User: How can a nanobody grip a surface where oily side chains lie beside charged and polar groups that are costly to strip of water? The target is a bacterial SgcJ/EcaC family oxidoreductase.

Target sequence: MSETKEAGVRAAIQAFHKAFDDGFTGPAEYATEDWNHINPYGGRDRGREATLKTVRQVHQTFLKGTTDTIEDMDIRFATTDVAVATVISVMSPFTSPDGVKHGVERHIRTFVVTKRGDRWLIMQDHNTTIVDLSR

Starting nanobody: EVQLVESGGGLVQPGGSLRLSCAASGFNVSNLDASWVRQAPGKGLEWVSYISSDSSKINYADSVKGRFTISRDNSKNTLYLQMNSLRAEDTASYYCARFPRYNPYKAVWGQGTLVTVSS

The two are predicted to dock like this:
């Protein structure tokens, strides 16, 4: 039954979003050492250490106090040890450094989650801001 | 040793003026956008003003519009904030940031300069 491995993948992704809301102050135990992080502007950090340096800075500055709440999570397994998850989340308002005010935004994020020993760990995340051009 | 250093803060009476400077060293800022941000005691960051790398786009927060003027001198790697008609609510630490337009996650931040507006 896949519920146990699905629970492990959900736990890693939930830990990521908890870390987001806490400003990424912890050691990122939900992620691999070689974690790649792609932000909504297309910037990429390679490695857990580089990712934490970048995300901590933005969460101490223009993203301080923001939350990113999971709205939907779809998990599929590419192999017994690799999952690809698609998460839609709702981010609280912020003002970016150029002065643009962002209201509540929806984001869609792909997570690649891999099993390492008994734990499921995020090895990559890629975030895209959902833009509604029809309105 | 990439650095942004703010200066020009201090104590000023309401209605007074100050000019803040933000000097960059160790990197070229000519292609970077810039902003001033402030943090009042016990409060979060508040964006104040923005100027694009070529100075063609300038924005202000409503709370400072008409009183503050942002400018830059790329030949001196320096950003300025002229603050006129200061009010007690302008009391804050003022920080400058320099960033690529298309990746603000890579902003360089200064350490701040304190402005106190008090009778």
């Amino acid at each position: 039954m896949s519920e146990t491995k699905e629970a492990g993948v959900r736990a890693a992704i939930q830990a990521f979003h908890k870390a987001f809301d806490d400003g990424f102050t912890g050691p990122a135990e939900y992620a691999t050492e070689d974690w790649n992080h792609i932000n909504p502007y297309g910037g990429r950090d390679r490695g857990r250490e580089a990712t934490l340096k970048t995300v901590r800075q933005v969460h101490q500055t223009f993203l301080k106090g923001t939350t990113d709440t999971i709205e939907d999570m779809d998990i599929r397994f590419a192999t017994t040890d690799v999952a690809v998850a698609t998460v839609i989340s709702v981010m609280s308002p912020f003002t970016s450094p150029d002065g643009v005010k962002h209201g509540v935004e929806r984001h869609i994020r792909t997570f690649v989650v891999t099993k390492r020993g008994d734990r499921w760990l995020i090895m990559q995340d890629h975030n895209t801001t959902i833009v509604d051009l029809s309105r | 040793e990439v650095q942004l250093v703010e200066s020009g803060g201090g104590l000023v009476q309401p209605g007074g003026s100050l000019r803040l400077s933000c000097a960059a060293s160790g990197f070229n800022v000519s292609n970077l956008d810039a902003s001033w941000v402030r943090q009042a005691p016990g409060k979060g960051l508040e964006w104040v003003s923005y100027i694009s790398s070529d100075s063609s786009k300038i924005n202000y927060a409503d709370s400072v519009k008409g009183r503050f003027t942002i400018s830059r001198d790329n030949s001196k790697n320096t950003l300025y904030l002229q603050m006129n008609s200061l009010r007690a609510e302008d009391t804050a630490s003022y920080y400058c940031a320099r960033f690529p337009r298309y990746n603000p996650y890579k902003a360089v931040w200064g350490q701040g300069t304190l402005v106190t507006v008090s009778s």

Expert: It has to cover the nonpolar parts while leaving polar groups a partner or access to solvent. All structures and outcomes here are computed predictions, untested by experiment. Numbering is sequential along each chain, with no antibody scheme, and each variant is compared with its parent, the best design so far.

User: In the binder's CDR3 loop, Lys106 forms a salt bridge with target Asp45 and a hydrogen bond with Thr54. What does Lys106 to Arg do?

Expert: Predicted binding is weaker, so lysine stays. Arginine keeps both interactions and adds a hydrogen bond to the target's Arg44 backbone, so the contacts don't explain the loss.

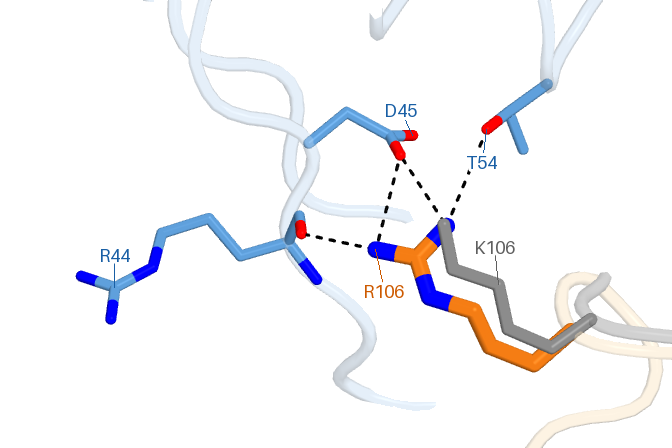
Lys106 to Arg beside target Arg44, Asp45 and Thr54, with the old side chain gray, the new one orange and target residues blue. Each close-up shows one of several predicted models, with close polar atoms joined by dashes; the text goes by what most predictions agree on, which may be fewer bonds.

User: Binder Phe99, also in CDR3, rests against target Pro97 and Asp98. What about Phe99 to Asp?

Expert: This is computed to be very unfavorable, and no reliable bound arrangement emerges. It probably removes cover from the proline while bringing like charges together.

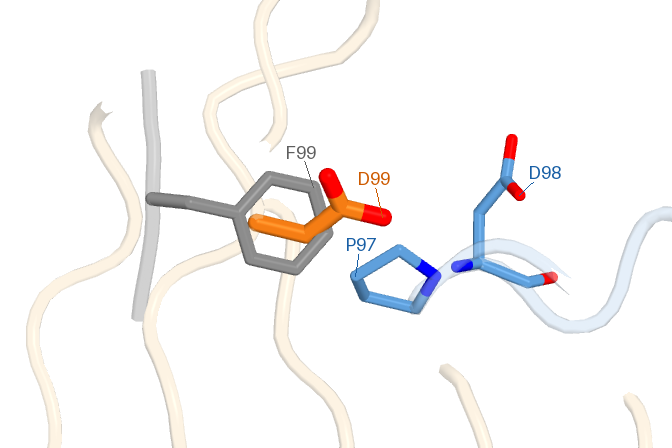
Phe99 to Asp beside target Pro97 and Asp98.

User: And binder Tyr105 to Asn? That CDR3 ring touches target Asn39, Tyr41, Thr54, Val58 and Phe62.

Expert: Predicted binding is much weaker, and the nanobody cannot be placed with confidence. A small polar amide likely cannot fill this largely hydrophobic pocket.

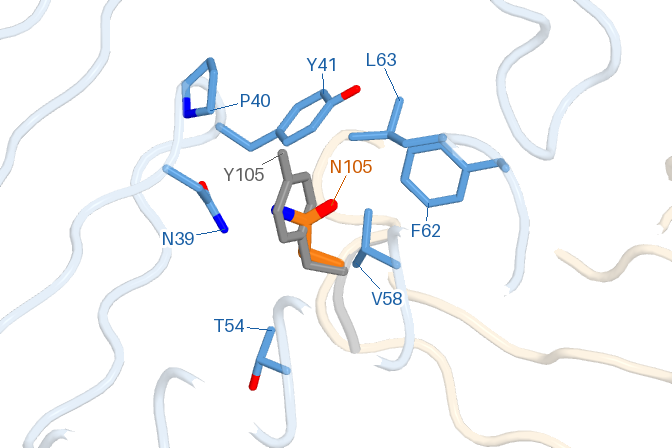
Tyr105 to Asn among target residues including Tyr41, Val58 and Phe62.

User: The backbone of binder Ala107 hydrogen-bonds to target Gln57. How does Ala107 to Phe fare?

Expert: It is computed to be favorable and becomes the parent. The backbone bond persists, and the ring lies against the target's helical Gln57, Val58, Thr61 and Phe62. Binder framework residues Val37 and Leu45 also reach Phe62. Covering this patch plausibly outweighs losses elsewhere, including binder Trp47's hydrogen bond to target Pro97.

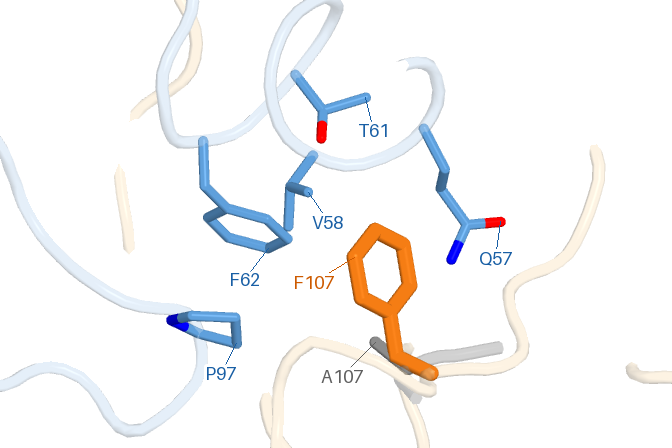
Ala107 to Phe beside target Gln57, Val58, Thr61 and Phe62.

User: In this parent, binder Lys106 pairs with target Asp45 and touches Thr54. What does Lys106 to Arg do here?

Expert: Predicted binding is essentially unchanged, and lysine remains. Arginine keeps the salt bridge and bonds to the target's Arg44 backbone but leaves Thr54, perhaps an even trade.

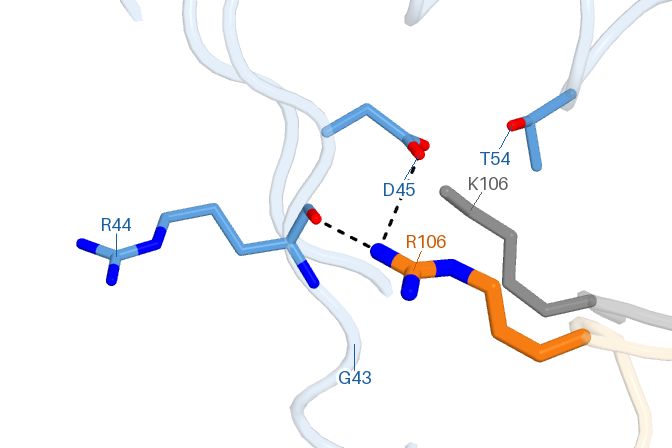
Lys106 to Arg near target Gly43, Arg44, Asp45 and Thr54.

User: Binder Tyr102, in CDR3, only grazes target Tyr41 and Gly43. What about Tyr102 to Asp?

Expert: The edit is computed to be unfavorable. Aspartate just brushes target Gly42 and Gly43. Salt bridges appear elsewhere, but the binder loses some packing against target Phe62, Pro97 and Asp98, so the tyrosine may help position the loop indirectly.

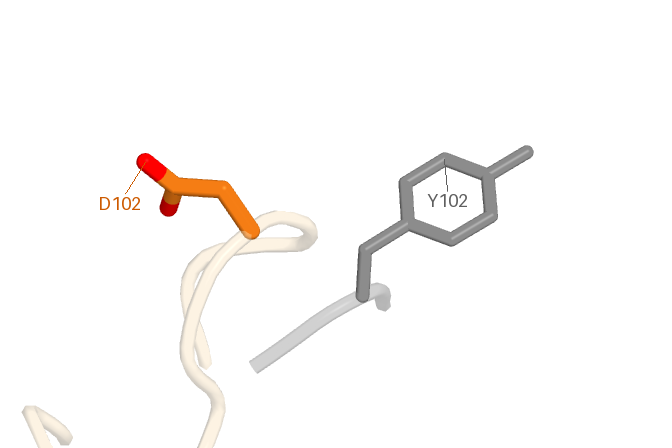
Tyr102 to Asp, with no target residue near enough to draw.

User: Suppose the binder combines Asn31 to Gly, Lys106 to Arg and Phe107 to Ser. Asn31, in CDR1, has no lasting contact, Lys106 pairs with target Asp45, and Phe107 covers the helical patch.

Expert: Predicted binding is far weaker. The nanobody shifts, and its framework loses target Phe62. Ser107 hydrogen-bonds to target Gln57 without the ring's packing, Arg106 bonds to target Arg44 and Asp45, and Gly31 stays unengaged. Losing the ring is the likeliest cause, though this variant doesn't isolate it.

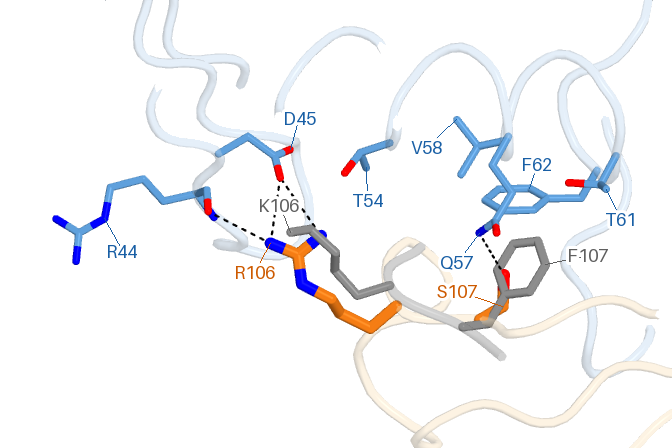
Phe107 to Ser and Lys106 to Arg near target Arg44, Asp45, Gln57 and Phe62.

User: Binder Asn103, in CDR3, hydrogen-bonds to target Asn39 and touches Gly43. What happens with Asn103 to Lys?

Expert: It is computed to be strongly unfavorable, with no dependable placement. A long cation may fit poorly here, particularly near target Arg44.

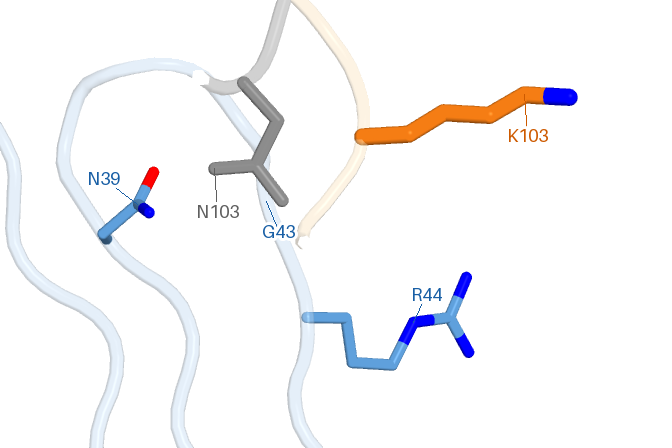
Asn103 to Lys, overlaid on the parent's pose, near target Asn39, Gly43 and Arg44.

User: What about binder Phe99 to Met, replacing the ring against target Pro97 and Asp98?

Expert: Predicted binding is much weaker. Methionine reaches only Pro97, and binder Tyr105 loses target Leu63. Hydrophobicity alone seems insufficient, and the flat ring's shape probably matters.

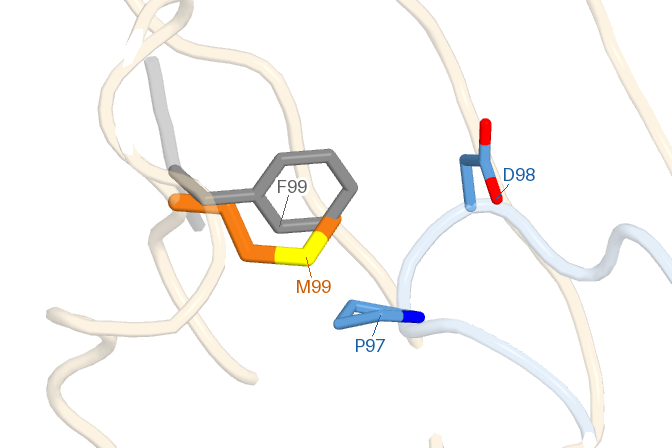
Phe99 to Met beside target Pro97 and Asp98.

User: Binder Tyr50, in CDR2, leans on target Asp98. How does Tyr50 to Arg compare?

Expert: It is computed to be about neutral, so tyrosine stays. Arginine touches Asp98 too, but forms no salt bridge despite the opposite charge.

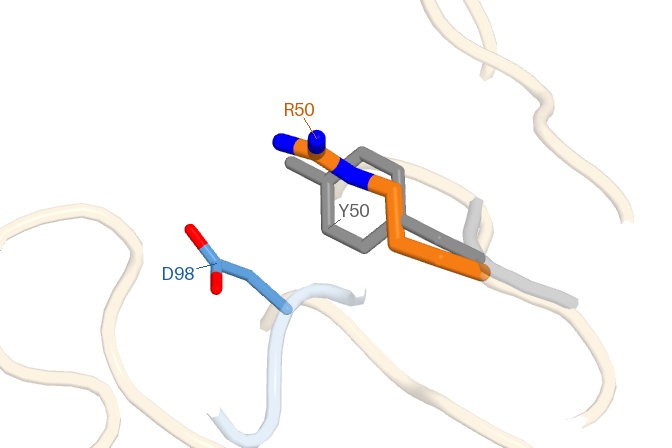
Tyr50 to Arg beside target Asp98.

User: And binder Phe99 to Tyr, at that contact with target Pro97 and Asp98?

Expert: Predicted binding is weaker. Tyrosine keeps only Pro97, binder Tyr105 changes partners, and the framework loses target Phe62. Accommodating the hydroxyl may disturb the surrounding fit.

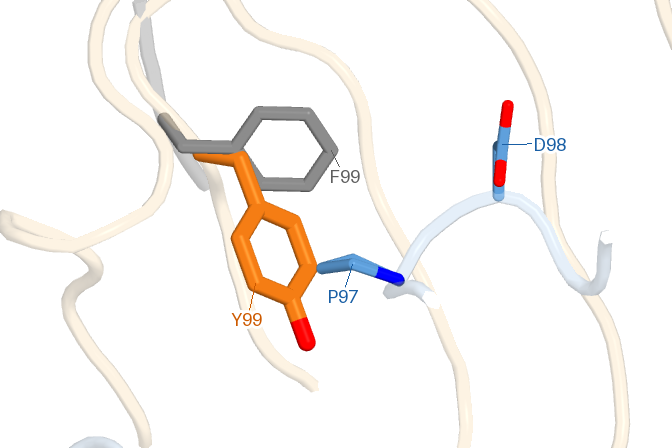
Phe99 to Tyr beside target Pro97 and Asp98.

User: Binder Tyr105 now touches target Tyr41, Val58, Leu63 and Pro97. What does Tyr105 to Phe do?

Expert: Predicted binding is stronger, and the edit carries forward. The ring keeps those partners and adds target Phe62, Phe94 and Ser96, although binder Lys106 loses its salt bridge. Without a hydroxyl to bury, the ring probably settles better into the nonpolar pocket.

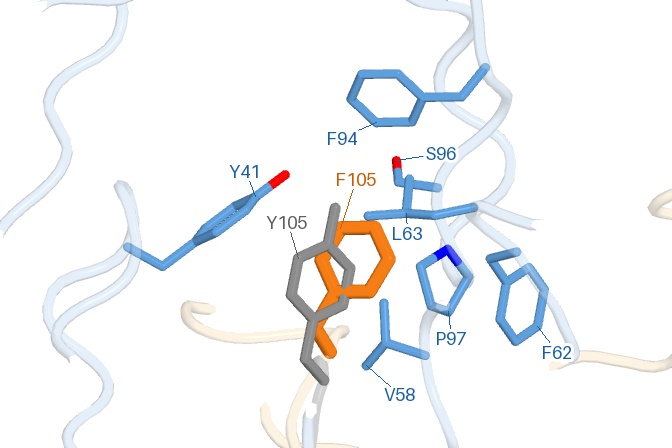
Tyr105 to Phe among target Tyr41, Val58, Phe62, Leu63, Phe94, Ser96 and Pro97.

User: What about binder Val29 to Ser, Asn103 to Asp and Lys106 to Arg together? Asn103 bonds to target Asn39 and touches Tyr41, while Lys106 and CDR1's Val29 lack stable contacts.

Expert: The combination is computed to be favorable and becomes the parent. Asp103 keeps the same partners, and Ser29 has none. Arg106 lies along target Gly43 and Arg44, bonds to the Arg44 backbone and restores the Asp45 salt bridge. That may explain the gain, but arginine alone brings no benefit in earlier parents, so no single edit earns the credit.

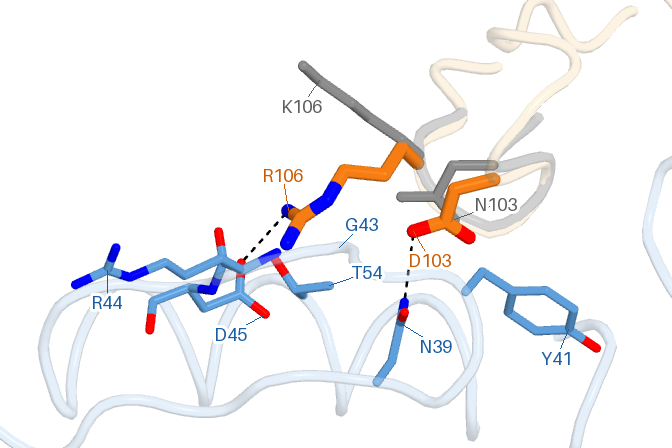
Asn103 to Asp and Lys106 to Arg near target Asn39, Tyr41, Arg44 and Asp45.

User: How about binder Tyr50 to Phe, where the ring meets target Asp98?

Expert: Predicted binding is about the same, and the parent stands. The contact persists, suggesting the hydroxyl contributes little.

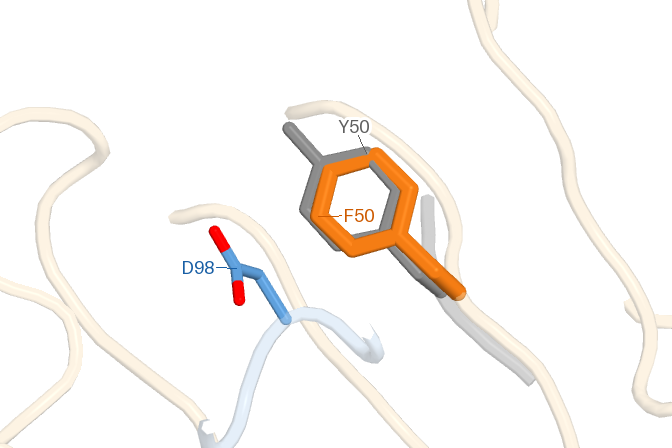
Tyr50 to Phe beside target Asp98.

User: And binder Tyr50 to Phe with Asp103 to Glu and Phe107 to Met? On the target, Tyr50 meets Asp98, Asp103 meets Asn39 and Tyr41, and Phe107 meets Gln57, Phe62 and Pro97.

Expert: Together they are computed to be very unfavorable. Phe50 keeps its contact, Glu103 touches only target Gly43, and Met107 touches target Val58, Phe62 and Pro97. The hydrogen bonds to Asn39 and Gln57 disappear. Since Phe50 alone is neutral, one or both of the other edits are probably responsible.

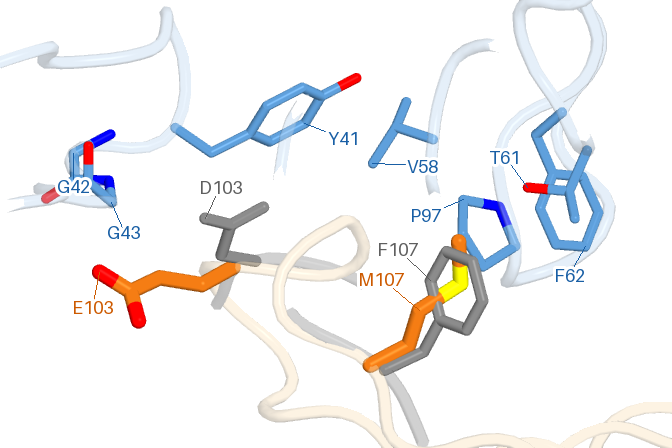
Phe107 to Met and Asp103 to Glu near target Gly43, Val58, Phe62 and Pro97.

User: Binder Pro104, in CDR3, sits against target Pro97 and Asp98. What follows from Pro104 to Ile?

Expert: Predicted binding is weaker. Isoleucine touches target Tyr41 and Pro97 but leaves Asp98, and neighboring contacts rearrange. Proline's rigidity may hold the loop in a useful shape.

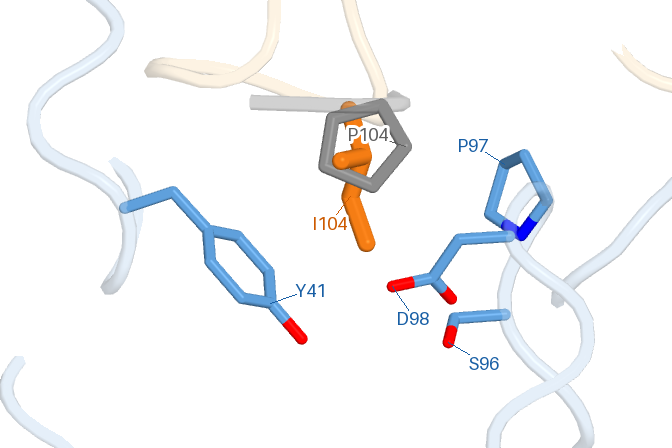
Pro104 to Ile near target Tyr41, Ser96, Pro97 and Asp98.

User: Binder Phe105 nestles among target Tyr41, Val58, Leu63, Phe94, Ser96 and Pro97. What about Phe105 to Trp?

Expert: It is computed to be roughly neutral, so phenylalanine stays. Tryptophan adds target Phe62, while binder Arg106 loses its bond to the target backbone. The pocket apparently accepts a larger ring without rewarding it.

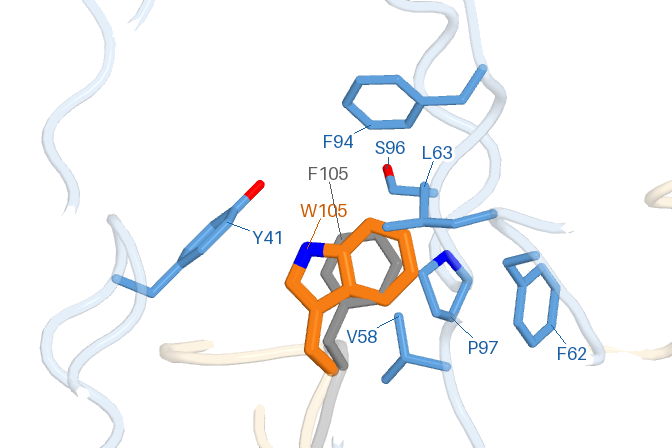
Phe105 to Trp among target residues including Tyr41, Phe62 and Phe94.

User: And binder Asp103 to Tyr, where the aspartate bonds to target Asn39 and touches Tyr41?

Expert: This is computed to be unfavorable. Tyrosine keeps both interactions and adds packing with target Asn39 and Gly43, but binder Arg106 loses its hold on target Gly43, Arg44 and Asp45. The ring probably crowds the arginine out.

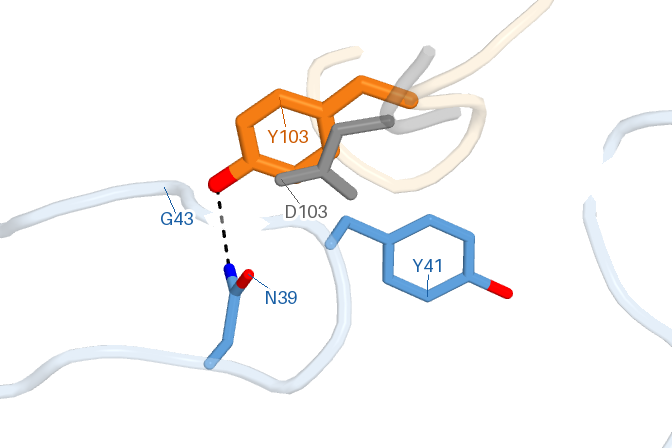
Asp103 to Tyr beside target Asn39, Tyr41 and Gly43.

User: Which design is best overall?

Expert: It carries Val29 to Ser, Asn103 to Asp, Tyr105 to Phe, Lys106 to Arg and Ala107 to Phe. Its predicted binding is much stronger than the starting nanobody's, and its interface is modelled with confidence.

Final sequence: EVQLVESGGGLVQPGGSLRLSCAASGFNSSNLDASWVRQAPGKGLEWVSYISSDSSKINYADSVKGRFTISRDNSKNTLYLQMNSLRAEDTASYYCARFPRYDPFRFVWGQGTLVTVSS

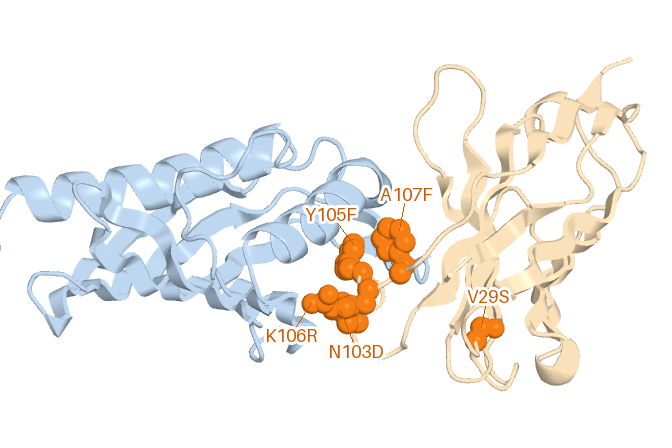
The whole final complex, with the target pale blue, the binder pale orange and side chains that differ from the start as orange spheres.

User: What does this target want from a binder?

Expert: The predictions favor a nonpolar aromatic core in CDR3: Phe99 against the target's Pro97 loop, Phe or Trp at 105 in the pocket, and Phe107 on the helical patch, supported by framework Val37, Leu45 and Trp109. At the polar edge, they favor a short Asn or Asp at binder position 103 bonding to target Asn39, and Arg106 reaching target Asp45, though arginine's benefit appears only in combination. Binder Tyr102 and Pro104 are worth keeping, while position 50 tolerates Tyr, Phe or Arg. The predictions argue against small polar replacements for the core rings, methionine at 99, hydroxyls at 99 or 105, and long or bulky side chains at 103.